Biochemist: The target is a TIGR03618 family F420-dependent PPOX class oxidoreductase: MSIRLSREEAWEVLAAAHTGILTTLRADGMPIALPVWFVALDERVYVGTPARTKKVARVRRDPRVSFLVESGARWAELVGVHLTGRARVVDEPDLVARVVDALNEKYRAFRTPPEAMPEGTRRYYDVARAVLEIVPDERVLTWDNSRLGIED

The starting design is a 93-residue minibinder: SKKELIIGSIGFLEEVKREFIASSYKKDVEVDAKDIKEDVKKIKDVNLEIAKKIEKALDELIDLAKNPNSSKEEIIKKIEKIKSLFEELLSYA

Predicted starting complex, target first:
Amino acid sequence: MSIRLSREEAWEVLAAAHTGILTTLRADGMPIALPVWFVALDERVYVGTPARTKKVARVRRDPRVSFLVESGARWAELVGVHLTGRARVVDEPDLVARVVDALNEKYRAFRTPPEAMPEGTRRYYDVARAVLEIVPDERVLTWDNSRLGIED
Amino acid sequence: SKKELIIGSIGFLEEVKREFIASSYKKDVEVDAKDIKEDVKKIKDVNLEIAKKIEKALDELIDLAKNPNSSKEEIIKKIEKIKSLFEELLSYA
């Protein structure tokens, strides 16, 4: 009896998840975990973010990251996909455009229109953007406790 | 654009301030200030006089961050000063 997901199943869980947890490292090694919007493409994770943020600065200094999606409230319902890997800022214009298109498709319905925002908030959306690419290590850690067949 | 870079730097400095308030971790401030200094080179032509003030204030912030005896309040005030200089620079962008 295995609670593990196949590689294909793990990437399906990642693709379906709304929010992921990206962990980056502070200079002293302290993990900083933040929720992010993301897309899964070609067994990689892509995050869009303002170019001048601490998460981008941390990645440039130390590319080691982890990424987690999870769901479930009861122990027997817990599902998780956790990867470790390396992140980089994407410089390739075609890849950036492809990722931006995918992010727009996934999240369009959830965005606040700029005209509904206060002016001070709106200007922070007029900033240079960056795309982070997370290349996973060979193994992805997975679990789906519903596969144990426990009713609680 | 240079306007986008200046707005980005203001947001980054706010993030640096908030994290420093929480952690008191001076090394993070030192590293971030050095990072911002490199980006100032890209926006100096917006207003050279204000850019020079920003560079000087960043040097002072680095010195404060390296000094084990500097107070948390000194560092926070210097970050706020640098943010205000970037706001002033933005008005010329």
């Amino acid at each position: 009896m295995s609670i593990r997901l196949s590689r294909e199943e793990a990437w399906e869980v990642l693709a379906a998840a709304h929010t992921g947890i990206l962990t980056t490292l502070r200079a002293d090694g302290m993990p900083i975990a933040l929720p992010v919007w993301f897309v899964a493409l070609d067994e990689r994770v892509y995050v869009g973010t303002p170019a001048r943020t601490k998460k981008v600065a941390r990645v440039r200094r130390d590319p080691r990251v982890s990424f987690l999606v999870e769901s479930g409230a009861r122990w027997a319902e817990l599902v998780g996909v956790h990867l470790t890997g390396r992140a980089r800022v994407v410089d390739e214009p075609d890849l950036v455009a492809r990722v931006v298109d995918a992010l727009n498709e996934k999240y369009r319905a959830f965005r606040t229109p700029p005209e509904a925002m206060p002016e001070g908030t709106r200007r922070y959306y007029d900033v240079a953007r960056a795309v982070l690419e997370i290349v996973p290590d060979e193994r992805v850690l997975t679990w789906d406790n519903s596969r144990l067949g426990i009713e609680d | 654009s240079k306007k986008e870079l200046i707005i980005g730097s203001i947001g980054f400095l706010e993030e640096v301030k908030r994290e420093f308030i929480a952690s008191s971790y001076k090394k993070d401030v030192e590293v971030d200030a050095k990072d911002i200094k490199e980006d100032v080179k890209k926006i100096k032509d917006v207003n050279l006089e204000i850019a020079k003030k920003i560079e000087k204030a960043l040097d002072e912030l680095i010195d404060l961050a390296k000094n084990p005896n500097s107070s948390k309040e000194e560092i926070i005030k210097k970050i706020e000063k640098i943010k205000s200089l970037f706001e002033e620079l933005l008005s010329y962008a």

Where do they meet?

Structural biologist: At a positively charged surface formed by target Arg26, Arg52, Lys54, Arg58, Arg61 and Arg123, together with neighbors such as Val127. The binder engages it through helices 1 and 2, the loop between them, and Glu87 in helix 4. Every structure and binding outcome here comes from computation rather than experiment.

Biochemist: The first step is V31L, in helix 2, where binder Val31 rests against target Arg61. What happens?

Structural biologist: Predicted affinity is much higher, and this becomes the running best. Leu31 still lies against Arg61 and adds a backbone hydrogen bond to it. The longer side chain probably fits the arginine's hydrocarbon stem better.

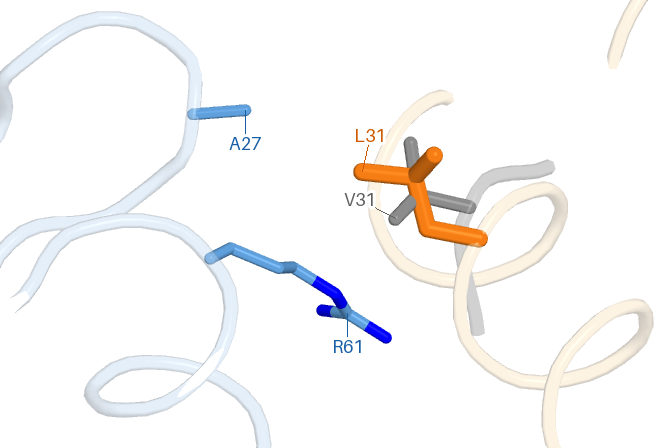
V31L beside target Ala27 and Arg61, with the old side chain gray, the new one orange and target residues blue. The close-ups each come from a single predicted structure, whose polar contacts are dashed; a bond that most other predictions lack is treated as absent in the text.

Biochemist: And Y25D? In the binder's loop, Tyr25 contacts target Arg26 and Asp28 and hydrogen-bonds to that aspartate's backbone.

Structural biologist: Computed binding goes down, so tyrosine stays. Asp25 forms a salt bridge with Arg26 but puts negative charge near target Asp28. Repulsion and the loss of the tyrosine's contacts likely outweigh the new pairing.

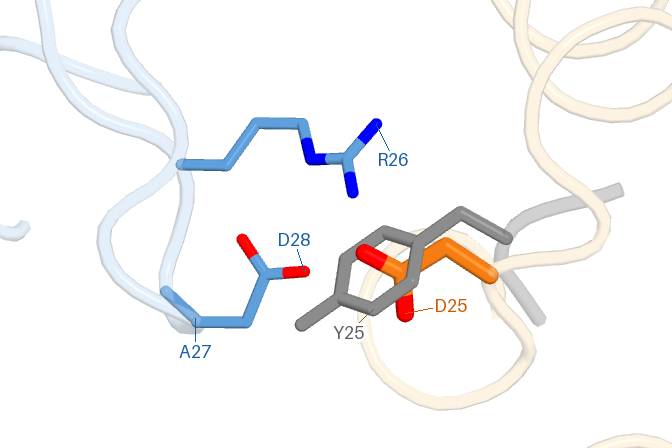
Y25D with target Arg26, Ala27 and Asp28.

Biochemist: What about L31A with D39Q? In helix 2, Leu31 touches target Arg61, and Asp39 forms a salt bridge with target Arg52.

Structural biologist: The pair is predicted to destabilize the complex greatly and is dropped. Ala31 retains only the backbone hydrogen bond, while Gln39 touches Arg52 without pairing charges. Either loss could contribute.

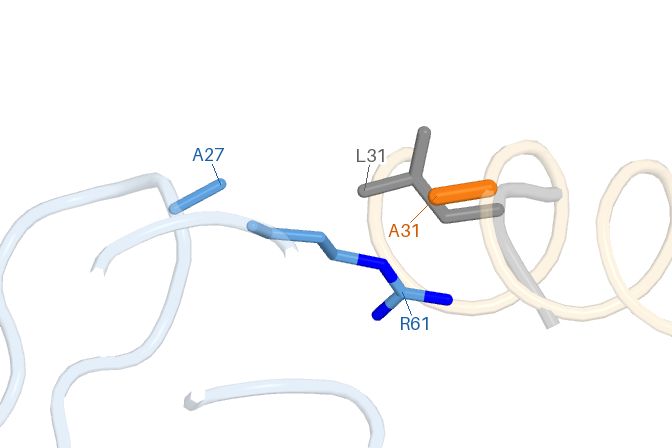
L31A with target Ala27 and Arg61.

Biochemist: Binder Val16, in helix 1, only grazes target Lys54. What does V16I do?

Structural biologist: Predicted affinity is about the same, so valine remains. Isoleucine also just brushes Lys54, suggesting its extra carbon finds little to touch.

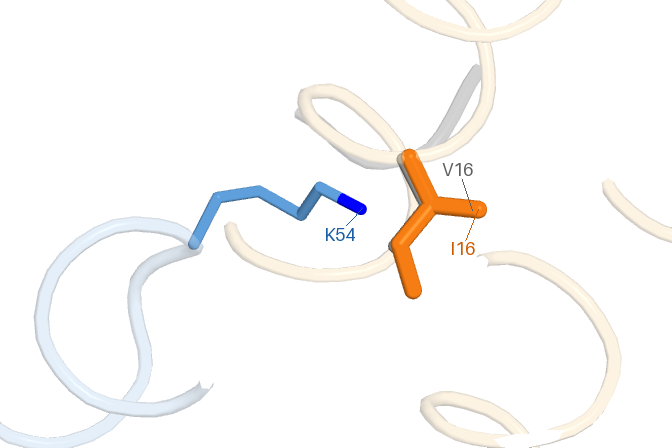
V16I with target Lys54.

Biochemist: Binder Glu4, in helix 1, sits near the like charge of target Asp126. How does E4Q fare?

Structural biologist: Computed binding holds level, and the substitution is not kept. Gln4 removes the charge and contacts target Val127, so that repulsion probably costs little.

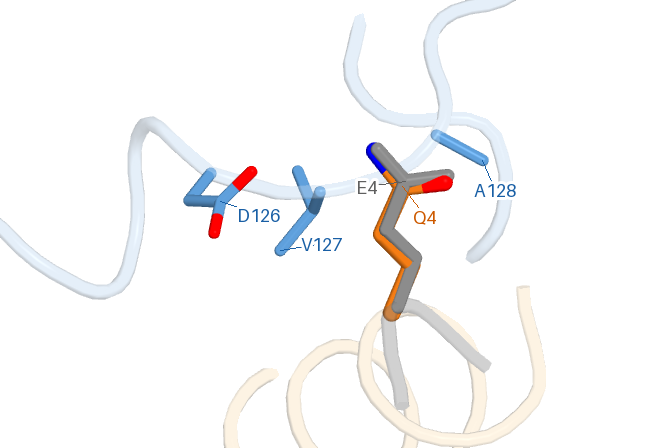
E4Q with target Asp126, Val127 and Ala128.

Biochemist: Next come G11Y and Y25W together. Gly11, in helix 1, hardly reaches target Tyr124, while binder Tyr25 lies against target Arg26 and Asp28.

Structural biologist: Predicted affinity is lower, and neither is kept. Tyr11 reaches target Arg123, Tyr124 and Val127. Trp25 adds target Ala27 but loses the hydrogen bond to target Asp28. The added bulk may fit poorly, though neither substitution can be blamed individually.

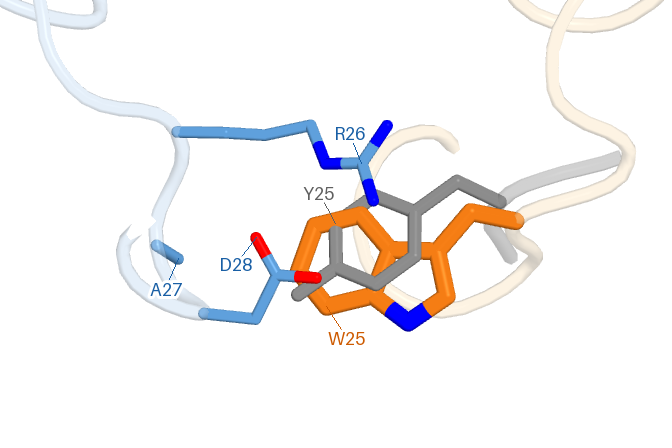
Y25W with target Arg26, Ala27 and Asp28.

Biochemist: What does D39Y do to the binder, whose Asp39 pairs with target Arg52?

Structural biologist: Computed binding is essentially unchanged, so aspartate stays. Tyr39 leans on Arg52, and binder Ser9 gains a hydrogen bond to that arginine, perhaps offsetting the lost salt bridge.

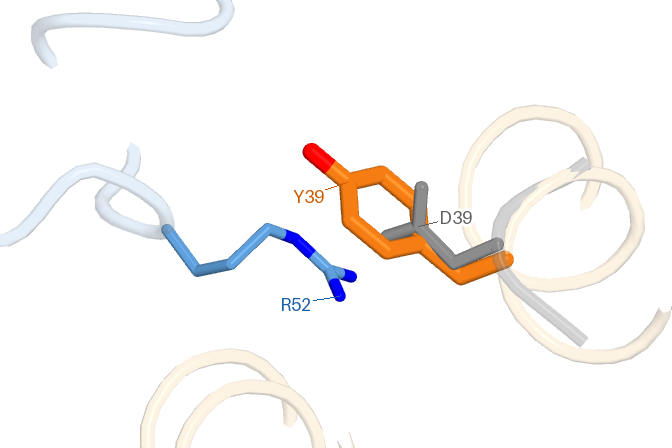
D39Y with target Arg52.

Biochemist: And S23E with Y25D? Ser23, in helix 1, skims target Arg26, and binder Tyr25 meets target Arg26 and Asp28.

Structural biologist: Predicted affinity is far lower, and both are discarded. Each new carboxylate pairs with Arg26, but Asp25 again approaches target Asp28, and the binder's own Asp28 no longer rests on Arg26. Extra acids seem a poor replacement for the ring, although the separate effect of S23E is unknown.

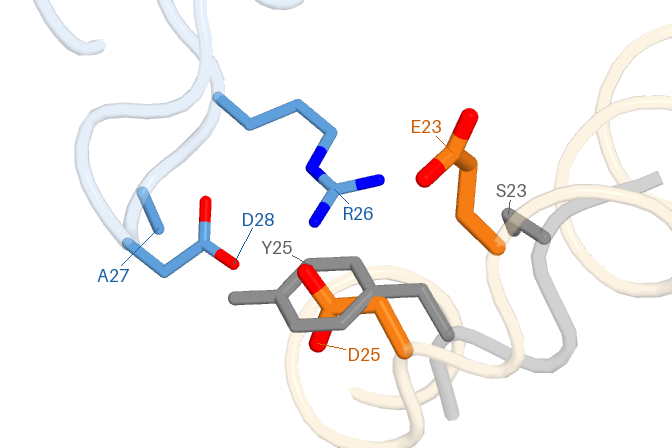
Y25D and S23E with target Arg26, Ala27 and Asp28.

Biochemist: Binder Ser9, in helix 1, has no consistent target contact in the running best. What about S9L?

Structural biologist: It is predicted to stabilize the complex and joins V31L in the running best. Leu9 settles against target Arg52, probably covering the nonpolar part of its side chain. That apparently outweighs binder Lys42 now lying near the same positive charge.

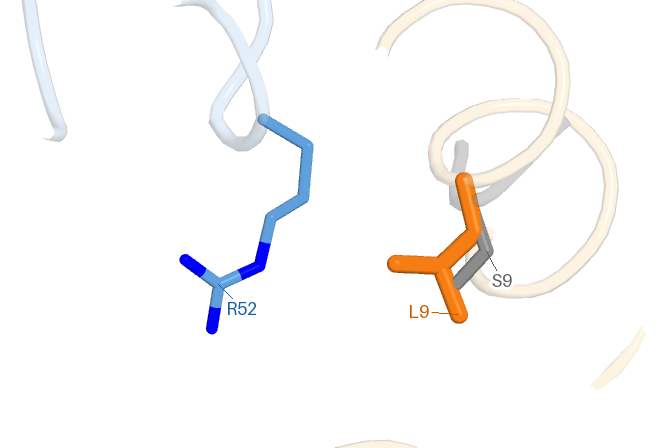
S9L with target Arg52.

Biochemist: With Leu9 present, what does V16I do? Binder Val16 still only brushes target Lys54.

Structural biologist: Predicted affinity hardly moves, so valine is retained. Ile16 stays at the edge of Lys54. Binder Phe12 loses contact with target Ala57, and binder Asp32 loses its packing against Lys54, at no evident net cost.

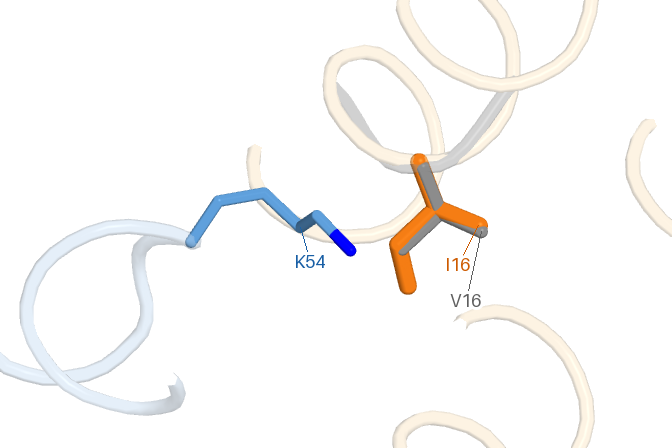
V16I beside target Lys54.

Biochemist: The next step combines E19L and D39F. Glu19, in helix 1, forms salt bridges with target Lys54 and Arg58, as binder Asp39 does with target Arg52.

Structural biologist: Computed binding goes down sharply, and the pair is rejected. The binder cannot be placed reliably, so its new contacts are unknown. Removing acids from both helices plausibly weakens attraction to this basic surface.

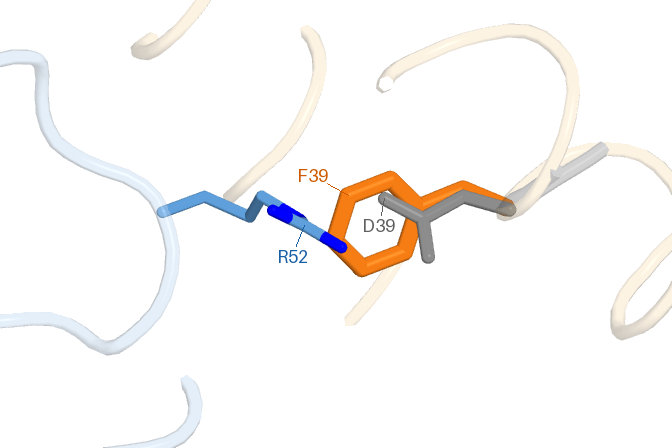
D39F with target Arg52, the variant overlaid on the earlier design's pose.

Biochemist: What about Y25F? Binder Tyr25 touches target Arg26 and Asp28, hydrogen-bonding to the latter's backbone.

Structural biologist: Predicted affinity is similar, and tyrosine stays. Phe25 lacks the hydrogen bond but lies against target Arg26, Ala27 and Asp28. The ring therefore seems to matter more than the hydroxyl.

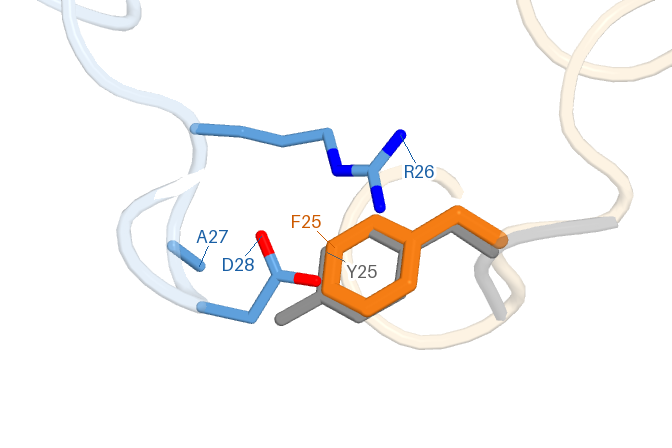
Y25F with target Arg26, Ala27 and Asp28.

Biochemist: Binder Lys27, in helix 2, makes glancing contact with target Ala27. What follows from K27G?

Structural biologist: There is no real change in computed binding, and lysine remains. Gly27 has no lasting target contact, which suggests this side chain contributes little to the interface.

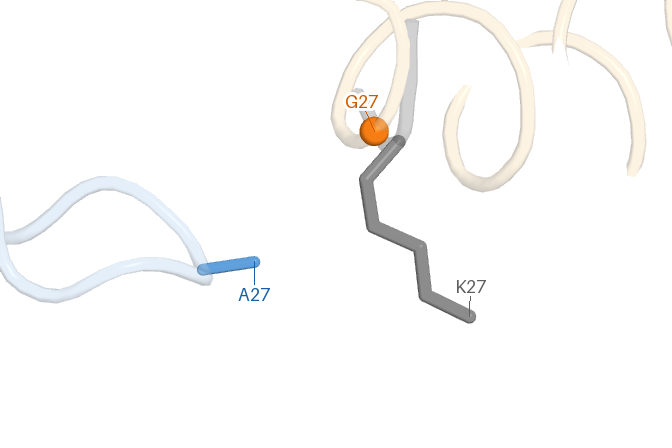
K27G with target Ala27.

Biochemist: And E19Q with L90P? Binder Glu19 pairs with target Lys54 and Arg58, while Leu90, in helix 4, scarcely meets target Arg123.

Structural biologist: Together they are predicted to destabilize the complex, so neither is carried forward. Gln19 touches Lys54 without salt bridges. Pro90 makes no regular contact, and binder Ile7 and Glu87 lose their hold on Arg123. Lost charge, a helix disturbed by proline, or both could be responsible.

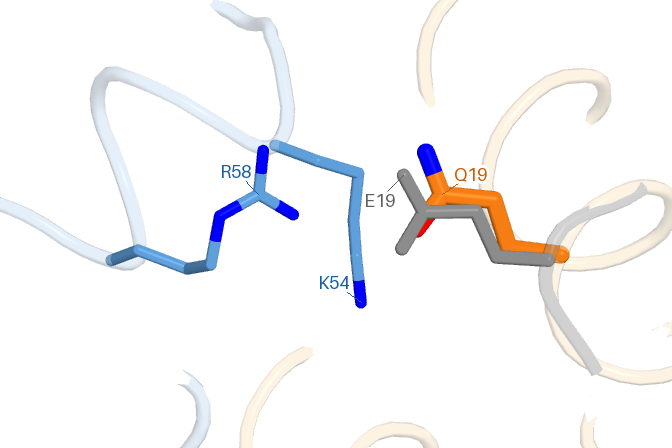
E19Q with target Lys54 and Arg58.

Biochemist: In the running best, binder Glu4 now rests on target Asp126 and Val127. How does E4N compare?

Structural biologist: Predicted affinity stays roughly where it is, and glutamate is kept. Asn4 trades that packing for a hydrogen bond to the backbone of Asp126. As with glutamine, the position appears tolerant.

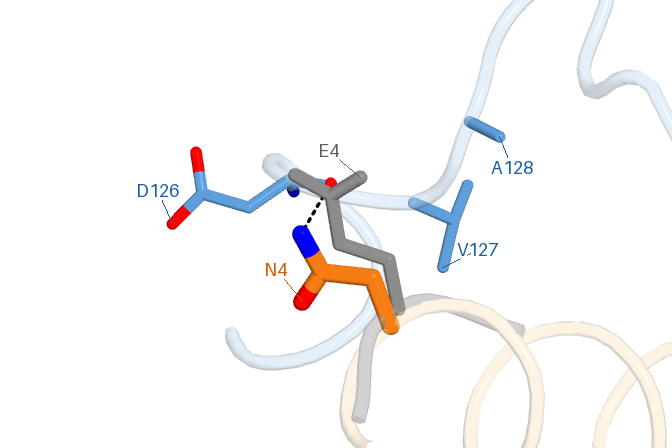
E4N with target Asp126, Val127 and Ala128.

Biochemist: What about D39W, again at the binder aspartate that pairs with target Arg52?

Structural biologist: Computed binding goes down steeply, so Asp39 stays. The binder adopts a different pose, with Trp39 against target Ala57, Arg58 and Arg61. Since tyrosine is tolerated in an earlier step, lost charge alone is an unlikely explanation. Tryptophan may be too bulky, particularly with binder Leu9 now beside Arg52.

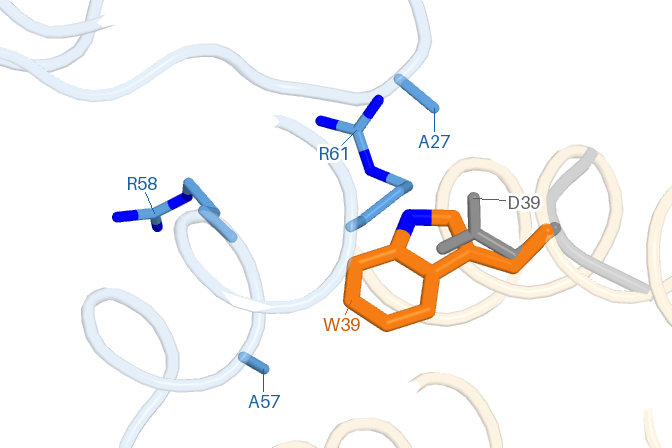
D39W with target Ala27, Ala57, Arg58 and Arg61, the old binder overlaid on the new pose.

Biochemist: Then V16L with L31D? Binder Val16 grazes target Lys54, and binder Leu31 lies along target Arg61.

Structural biologist: Predicted affinity is lower, and the running best stands. Leu16 remains peripheral, while Asp31 keeps the backbone hydrogen bond but loses the packing and forms no salt bridge. That echoes Ala31 and suggests a need for nonpolar bulk, though neither Ala31 nor Asp31 appears alone.

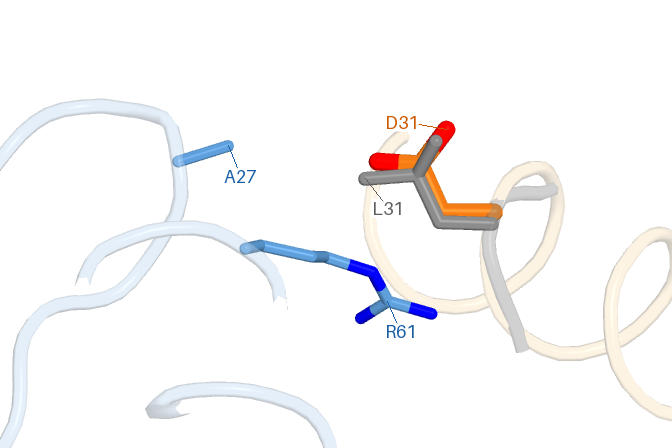
L31D with target Ala27 and Arg61.

Biochemist: And V16I with D28E? Binder Val16 skims target Lys54. Binder Asp28, in helix 2, touches target Arg26 and forms a salt bridge with Lys54.

Structural biologist: Computed binding goes up, and both enter the running best. Glu28 keeps those contacts, adds packing and a salt bridge with target Arg58, and hydrogen-bonds to the backbone of target Ala27. Some contacts elsewhere lapse, including binder Glu19's salt bridge to Lys54. Ile16 still hardly touches Lys54, and V16I alone is neutral in this background, so glutamate's longer reach probably explains the gain.

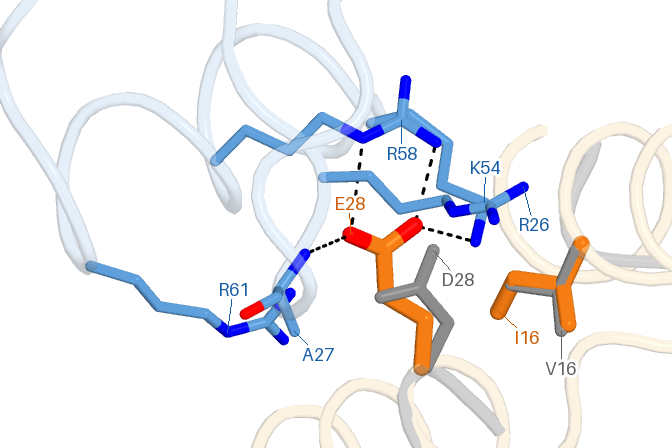
D28E and V16I with target Arg26, Ala27, Lys54, Arg58 and Arg61.

Biochemist: Which design is best overall?

Structural biologist: The one carrying S9L, V16I, D28E and V31L: SKKELIIGLIGFLEEIKREFIASSYKKEVELDAKDIKEDVKKIKDVNLEIAKKIEKALDELIDLAKNPNSSKEEIIKKIEKIKSLFEELLSYA

Its predicted affinity is much higher than the starting design's, and its interface is modelled with confidence.

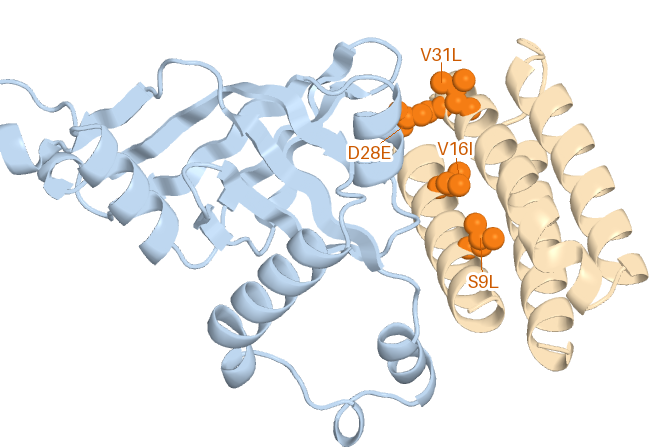
The whole final complex, with the target pale blue, the binder pale orange and side chains that differ from the start as orange spheres.

Biochemist: So what does this target want from a binder?

Structural biologist: The predictions favor acids that reach its basic side chains, combined with nonpolar packing against its arginines. Binder Glu19, Glu28, Asp32 and Asp35 serve the target's cluster of Lys54, Arg58 and Arg61, while binder Asp39 and Glu87 pair with target Arg52 and Arg123. Leucine is favored at binder positions 31 and 9, against target Arg61 and Arg52, and tyrosine or phenylalanine suits position 25. Binder Phe12 and Glu15 cover target Thr53 and Lys54, though no step varies them.

Binder positions 4, 16 and 27 seem indifferent to the single substitutions tried. The predictions argue against aspartate at 25, near the target's Asp28, and tryptophan at 39. Less directly, because the evidence comes from paired substitutions, they also disfavor removing the charge at 19, putting a small or acidic residue at 31, adding bulk at 11 and 25 together, and placing proline at 90.